The target is a conserved protein from Clostridium.

Target sequence: MVIENLMKTKLGDSKKSNYFYRLIKNNLDIICRWDIVQIQSYGIEIERQDIFNEKLVDICRDCVKNISPDRYKVHNLLRLLYTKEVSPIHLVDIIGDYVDDYAMDFDKQIKTMAY

Starting nanobody, numbered sequentially along the chain: QVQLVESGGGLVQAGGSLRLSCAASGRTGRINIMGWFRQAPGKEREIVGAITWSVGPTYYADSVRGRVTISRDYAQNTVYLQMNSLKPEDTAVYYCAALTYLYGGLIGVPADYLYWGQGTQVTVSS

The predicted pose of the binder on its target:
């Protein structure tokens, strides 16, 4: 579910590229003891639409669904990507280390739920 | 960027045991869940069980609970499916699959798993 959507347009001679930077809210299954429990997680989607002579000629999209259960961390990362005008083709490379670092946030939430 | 290779399948008598292995390589730090699925002829792929990659909690489907154990060798990045008291209805192709933080989040949904092994056949004779 998209819960934040930032848009930026880049103009060229006869072409226009619309970039969308989206915060995505997702359900994530975790194993607690020997049962499945759902928690909420937040991810990022970047989409670029290329328009030439007022016709949509290409769409490029990539998504990382489960970055952190902490909305504020993912929001801050989203704003960084927006400010730096990151292309969808670079999304995974740029945020990979953040995803690896933020994996502990899920463990912390599991501990809070299970005691 | 994750490669999964199953091994250990074969023919076994009813009541017997079999251990399947799934060796993982590549960028395995992004794996959330390693799942074991099976697909019998003419049936849809179904979950057998799953293990949390980092710390090891396990889940088992009701149809196999008490007869299977999933474990991980952290040094070898290998997950095992130990199956005991095998029945003819356990005959299927068994797959391991990785659920990553990058893509889907639902443990029982095959479409949410980004990486799949090629499968290994298990045949249980009566």
């Amino acid at each position: 579910m998209v819960i934040e959507n930032l848009m930026k347009t880049k103009l060229g001679d006869s072409k226009k590229s619309n970039y969308f930077y989206r915060l995505i809210k997702n359900n994530l299954d975790i194993i607690c003891r020997w049962d499945i429990v759902q928690i909420q997680s937040y991810g990022i989607e970047i989409e670029r639409q290329d328009i030439f002579n007022e016709k949509l000629v290409d769409i490029c999209r990539d998504c990382v669904k489960n970055i952190s259960p902490d909305r504020y961390k993912v929001h801050n990362l989203l704003r960084l990507l927006y400010t730096k005008e990151v292309s969808p083709i670079h999304l995974v490379d740029i945020i990979g280390d953040y995803v690896d670092d933020y994996a502990m946030d899920f463990d912390k939430q599991i501990k809070t739920m299970a005691y | 960027q994750v490669q999964l290779v199953e091994s250990g399948g074969g023919l076994v008598q009813a009541g017997g045991s079999l251990r399947l292995s799934c060796a993982a390589s590549g960028r395995t730090g992004r794996i959330n869940i390693m799942g074991w699925f099976r697909q019998a002829p003419g049936k849809e792929r179904e979950i057998v069980g799953a293990i949390t990659w980092s710390v090891g909690p396990t889940y088992y489907a009701d149809s196999v609970r008490g007869r299977v154990t999933i474990s991980r060798d952290y040094a070898q990045n290998t997950v095992y499916l130990q199956m005991n008291s095998l029945k003819p209805e356990d005959t299927a192709v068994y797959y391991c699959a990785a659920l990553t933080y990058l893509y889907g989040g639902l443990i029982g949904v095959p479409a949410d798993y980004l990486y799949w092994g090629q499968g290994t056949q298990v045949t249980v004779s009566s």

All structures and effects described here are computed predictions rather than measurements, and real binding may differ.

In the first round, G104N probably impairs binding severely. The binder's Gly104 sits in CDR3 and only grazes the target's Asn66, and with asparagine there the complex has no reliable predicted arrangement. Glycine takes up little room and allows backbone angles that most residues find costly, so the loop may need either property here. The starting design remains the running best.

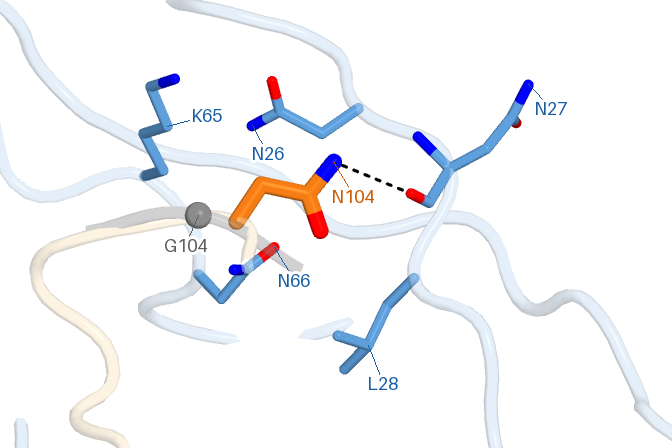
G104N near the target's Leu28, Lys65 and Asn66, with the old side chain in gray, the new one in orange and target residues in blue. The close-ups each come from a single predicted structure, whose polar contacts are dashed; only those that persist from model to model count as bonds in the text.

With G105S, the predicted hold of the binder on the target loosens greatly. Gly105, the next CDR3 residue, forms a backbone-to-backbone hydrogen bond with Asp29 in a target strand. The serine variant cannot be placed on the target with any certainty. Even a small side chain may disturb the loop shape that brings the two backbones together, and Gly105 stays.

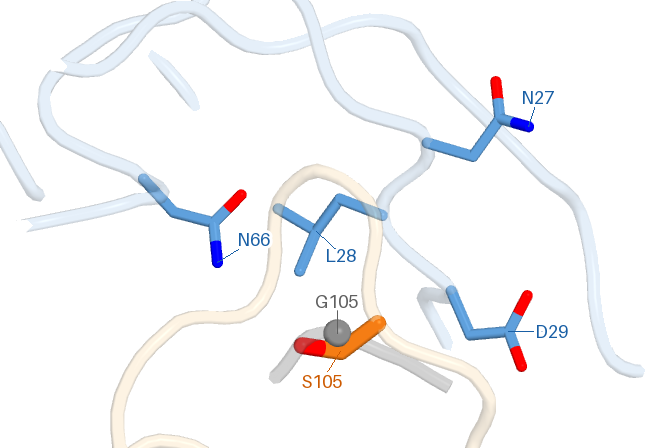
G105S laid onto the earlier design's pose, near the target's Leu28, Asp29 and Asn66.

Think of R30W+I107A as a predicted upgrade to binding. In CDR1, Arg30 lies against the target's helical Gly96 and forms a salt bridge with its Asp100. Trp30 spreads over the target's Val92, Gly96 and Val99, and hydrogen bonds to Asp100 and the Gly96 backbone. A glycine leaves a shallow opening on a helix, and with valines alongside, this one plausibly suits a broad aromatic ring.

In CDR3, Ile107 rests against the target's Asp29, Ile30, Ile31 and Ile36. Of that packing, Ala107 retains only Ile36, but it keeps the backbone hydrogen bond to Asp29. Elsewhere, the binder's Gly105 loses its bond to Asp29, while its Asn32 bonds to the Asp29 backbone, its Ser54 bonds to the target's Asp107, and its Tyr101 reaches the target's Val99. This round alone cannot divide the credit between the mutations, and both enter the running best.

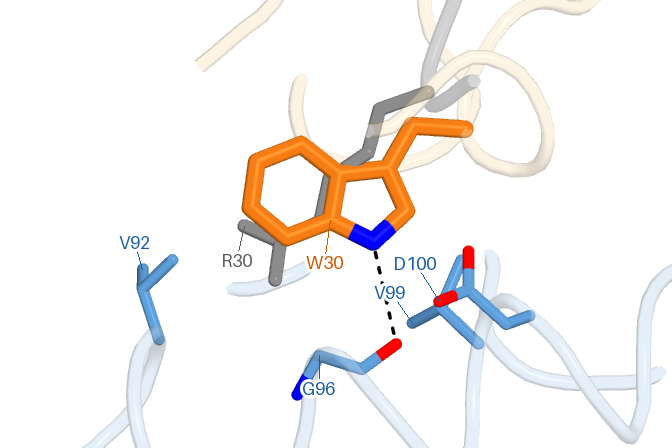
R30W with the target's Val92, Gly96, Val99 and Asp100.

For the R27W variant, we'd expect binding to be much weaker than the running best's. Arg27 in CDR1 now forms salt bridges with both Asp97 and Asp100 on the target helix. With tryptophan in its place, no dependable binding arrangement emerges. A neutral ring cannot balance two negative charges, which likely makes it a poor match for this acidic patch. Arg27 is kept.

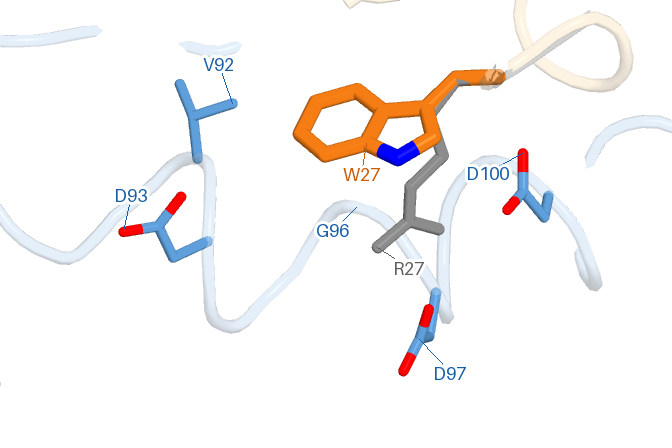
R27W laid onto the earlier design's pose, near the target's Asp93, Asp97 and Asp100.

Next comes L106N, and the predicted call is that it enhances binding. Leucine and asparagine at this CDR3 position both make only glancing contact with the target's Asp29, so the contacts do not explain the gain. A polar side chain may simply be more comfortable beside a charged residue. Asn106 joins the running best.

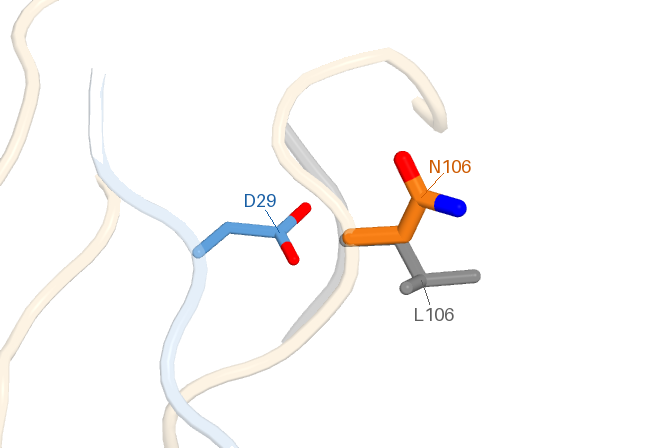
L106N beside the target's Asp29.

The P57Q variant is expected to bind the target far less tightly than the running best. Pro57 in CDR2 leans on the target's Ile31. Gln57 does too, and the binder's Thr52 also comes to rest on that isoleucine, so no lost contact accounts for the drop. Proline's ring restricts the backbone, and giving it up may leave CDR2 less well shaped for the target. The mutation is dropped.

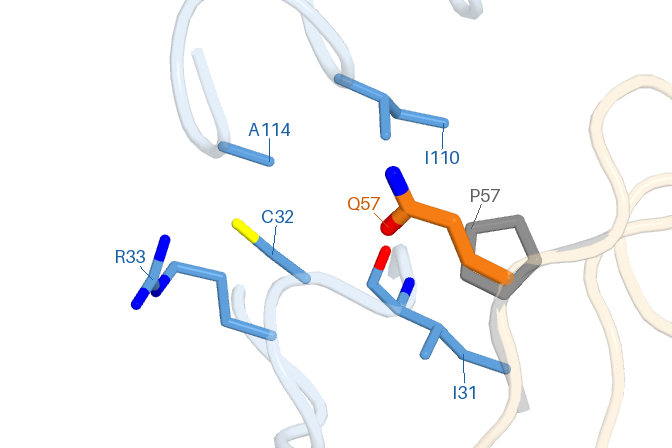
P57Q with the target's Ile31, Cys32 and Ile110.

P57L probably impairs binding. Leucine preserves the contact with the target's Ile31 and is chemically a natural partner for it, yet it still falls short of proline. This suggests that a hydrophobic side chain is not enough here and that proline's shape or rigidity matters. The running best keeps Pro57.

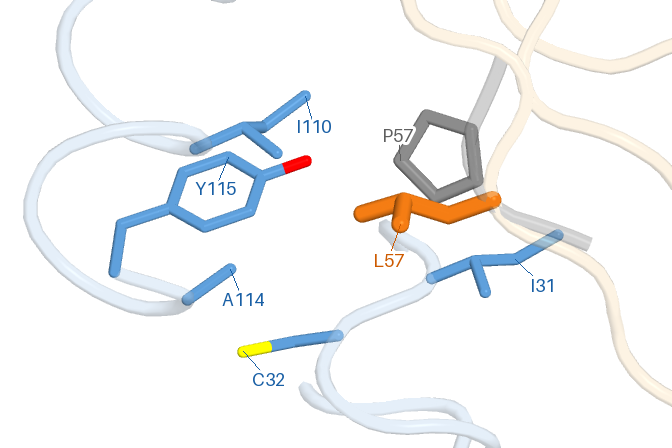
P57L with the target's Ile31, Cys32 and Ile110.

With G29F+S54A, the binder's modelled hold on the target loosens sharply. Gly29 in CDR1 skims the target's Val99, Asp100 and Ala103, and the much larger Phe29 only brushes Gly96 and Val99. In CDR2, Ala54 lacks the hydroxyl that lets Ser54 bond to the target's Asp107, and it makes no lasting contact.

The binder also loses the salt bridge from its Arg27 to Asp97 and the bond from its Trp30 to the Gly96 backbone, which hints that CDR1 has shifted on the target helix. Either mutation could contribute to the decline, and neither is carried forward.

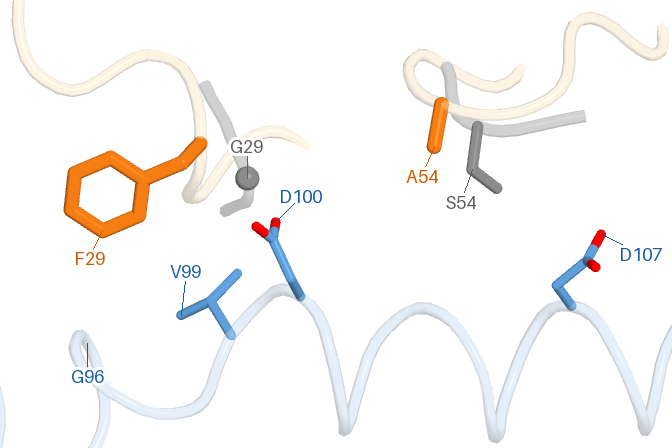
G29F+S54A with the target's Gly96, Val99, Asp100 and Asp107.

Think of G29Y as a major downgrade to predicted binding. Where the binder's Gly29 lies lightly against the target helix, Tyr29 finds no consistent partner, and the whole nanobody sits differently on the target. Since this mutation comes alone, it shows that a change at position 29 can be enough to upset the model. The loop may need glycine's small size or flexibility, and Gly29 remains.

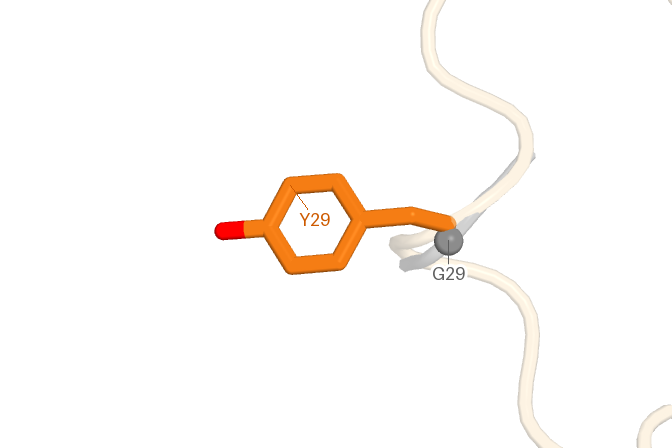
G29Y with the old binder laid onto the new pose, where no target residue is close enough to be drawn.

For the S54E variant, we'd expect weaker binding than the running best's. The binder's Ser54 hydrogen bonds to the target's Asp107. Glu54 still touches that aspartate, but it brings one negative charge close to another. Trading a hydrogen bond for repulsion is the likely cost, so serine is retained.

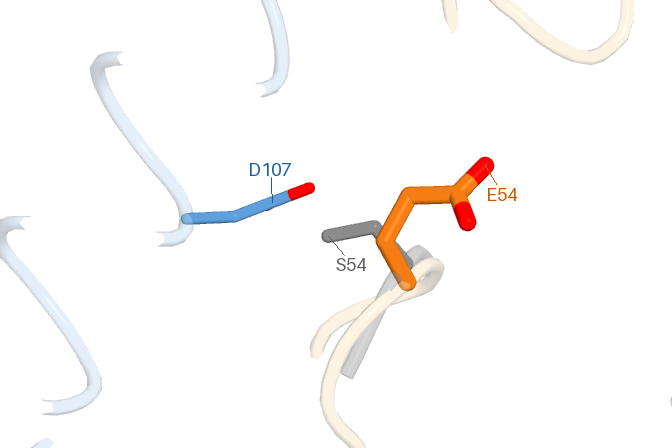
S54E beside the target's Asp107.

Turning to Y101Q, the predicted call is that it greatly reduces binding. Tyr101 in CDR3 nestles among the target's Leu28, Asn66, Val99, Ala103 and Phe106, while its backbone hydrogen bonds to Asn66. It thus ties together a strand, a loop and a helix of the target. The glutamine variant has no trustworthy placement. Glutamine could in principle make the same backbone bonds, so the missing aromatic ring in this largely hydrophobic site is the likelier cause. Tyr101 stays.

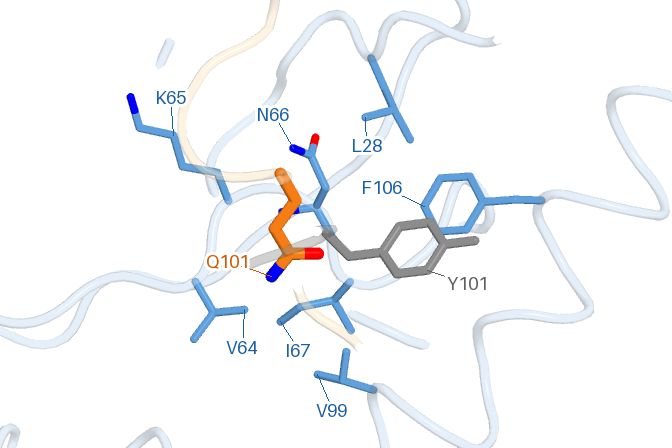
Y101Q with the target's Leu28, Asn66, Val99 and Phe106.

The A107I variant is predicted to bind the target about as well as the running best. Restoring this CDR3 isoleucine adds packing on the target's Ile30 and Ile31, while the Ile36 contact and the backbone bond to Asp29 persist. However, the binder's Asn32 loses its bond to the Asp29 backbone, and its Tyr101 loses touch with the target's Leu28.

These gains and losses may cancel. The tie also suggests that R30W supplied most of the benefit of the earlier double mutation, although the binder has acquired Asn106 since then. Ala107 remains in the running best.

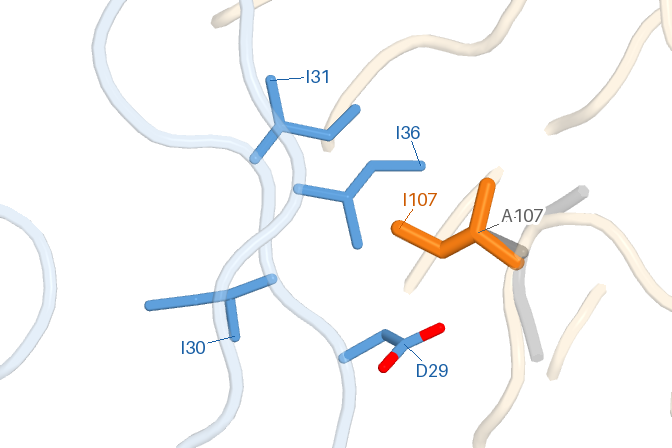
A107I with the target's Asp29, Ile30, Ile31 and Ile36.

W30Y probably impairs binding heavily. The binder's Trp30 covers the target's Val92, Gly96 and Val99 and bonds to the Gly96 backbone, whereas Tyr30 keeps no stable contact. Other links go as well, from the binder's Arg27 to Asp97, its Asn32 to Asp29 and its Tyr101 to Leu28. An aromatic ring alone appears insufficient, and the site may depend on tryptophan's wider surface and the position of its ring NH. Trp30 is kept.

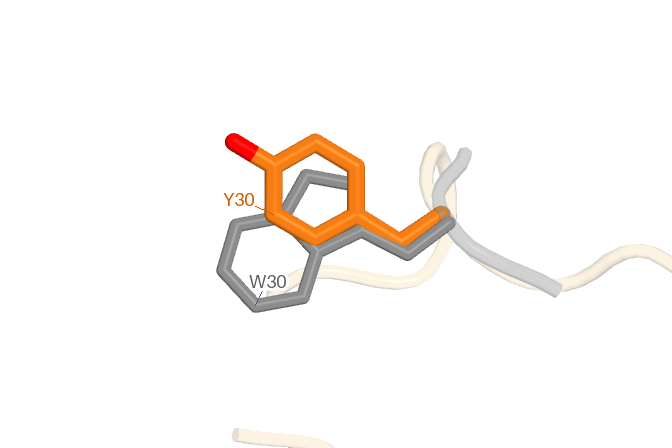
W30Y with the old binder laid onto the new pose, where no target residue is close enough to be drawn.

With T52Q, the computed hold of the binder on the target tightens. Thr52 in CDR2 hardly reaches the target's Ile31. The longer Gln52 hydrogen bonds to the Ile31 backbone and lies against the target's Ile30 and Ile110. Glutamine seems well suited here because its amide can meet a strand's backbone while its carbon stem rests among hydrophobic residues.

Nearby, the binder's Ile33 gains contact with the target's Ile30, and its Val55 settles against Ile110 and Lys111. These additions apparently outweigh the loss of contact between the binder's Tyr101 and the target's Ala103. Gln52 becomes part of the running best.

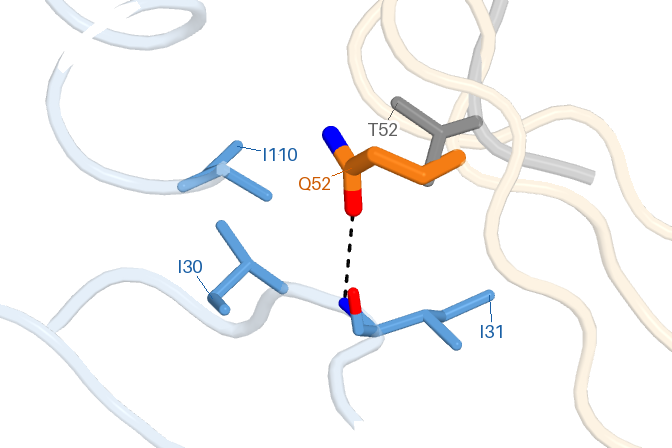
T52Q with the target's Ile30, Ile31 and Ile110.

Think of R27M+G29L as a steep downgrade to expected binding. In CDR1, methionine removes the charge that pairs Arg27 with the target's Asp97 and Asp100, and leucine adds bulk where Gly29 skims the helix. The model gives no convincing complex. Both positions have fared badly with other single substitutions, so either mutation or both could be responsible. Neither is adopted.

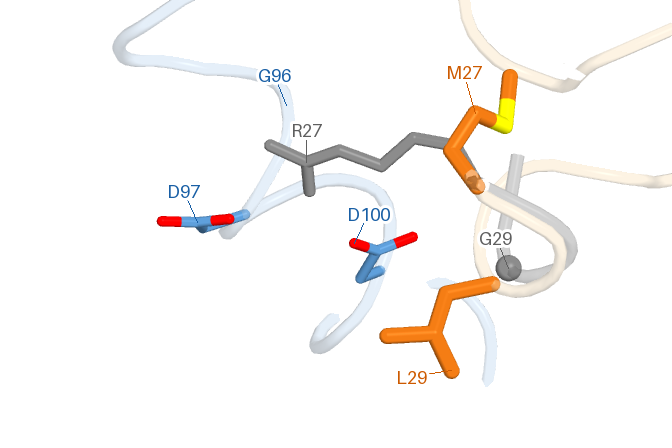
R27M+G29L laid onto the earlier design's pose, near the target's Gly96, Asp97 and Asp100.

For the P57V variant, we'd expect binding to be weaker than the running best's. Valine still meets the target's Ile31, but its CDR2 neighbors lose ground: Gln52 parts from the target's Ile30, and Val55 from Asp107 and Ile110. Glutamine, leucine and valine all preserve the Ile31 contact and all fare worse, which supports the idea that proline helps organize the loop. Pro57 stays.

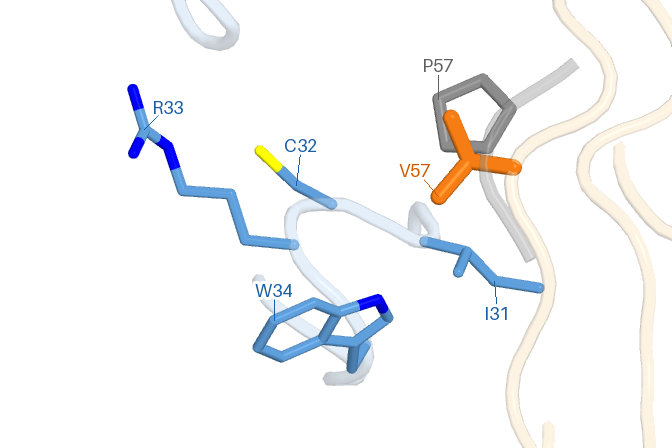
P57V with the target's Ile31, Cys32 and Trp34.

The best design overall carries R30W+T52Q+L106N+I107A. It is predicted to bind far better than the starting nanobody, and its interface is modelled with confidence.

Final sequence: QVQLVESGGGLVQAGGSLRLSCAASGRTGWINIMGWFRQAPGKEREIVGAIQWSVGPTYYADSVRGRVTISRDYAQNTVYLQMNSLKPEDTAVYYCAALTYLYGGNAGVPADYLYWGQGTQVTVSS

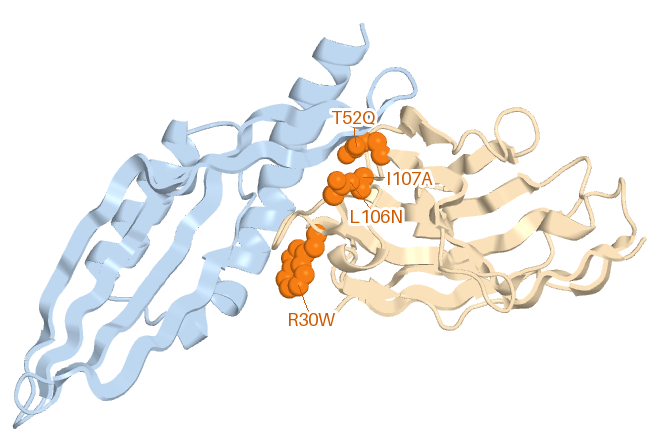
The final complex, with the target in pale blue, the binder in pale orange and the side chains that differ from the start as orange spheres.

Along the target's helical surface, the predictions favor a positive side chain at binder position 27 to meet Asp97 and Asp100, and tryptophan at 30 to cover Val92, Gly96 and Val99. They also favor a small hydrogen bond donor at 54 facing the target's Asp107. The aromatic Tyr101 fills the site lined by the target's Leu28, Val99 and Phe106, and it joins the binder's Leu102 in making backbone bonds to the target's Lys65 and Asn66.

On the target's strands, the models favor hydrophobic cover for Ile30, Ile31 and Ile36, supplied by the binder's Ile33, Pro57 and Tyr59, together with glutamine at 52 to reach the Ile31 backbone. Binder position 107 accepts alanine or isoleucine, and asparagine is preferred to leucine at 106. The predictions argue against replacing the binder's glycines at 29, 104 and 105 or its proline at 57, removing the charge at 27, swapping the rings at 30 and 101 for smaller side chains, or placing an acid opposite the target's Asp107.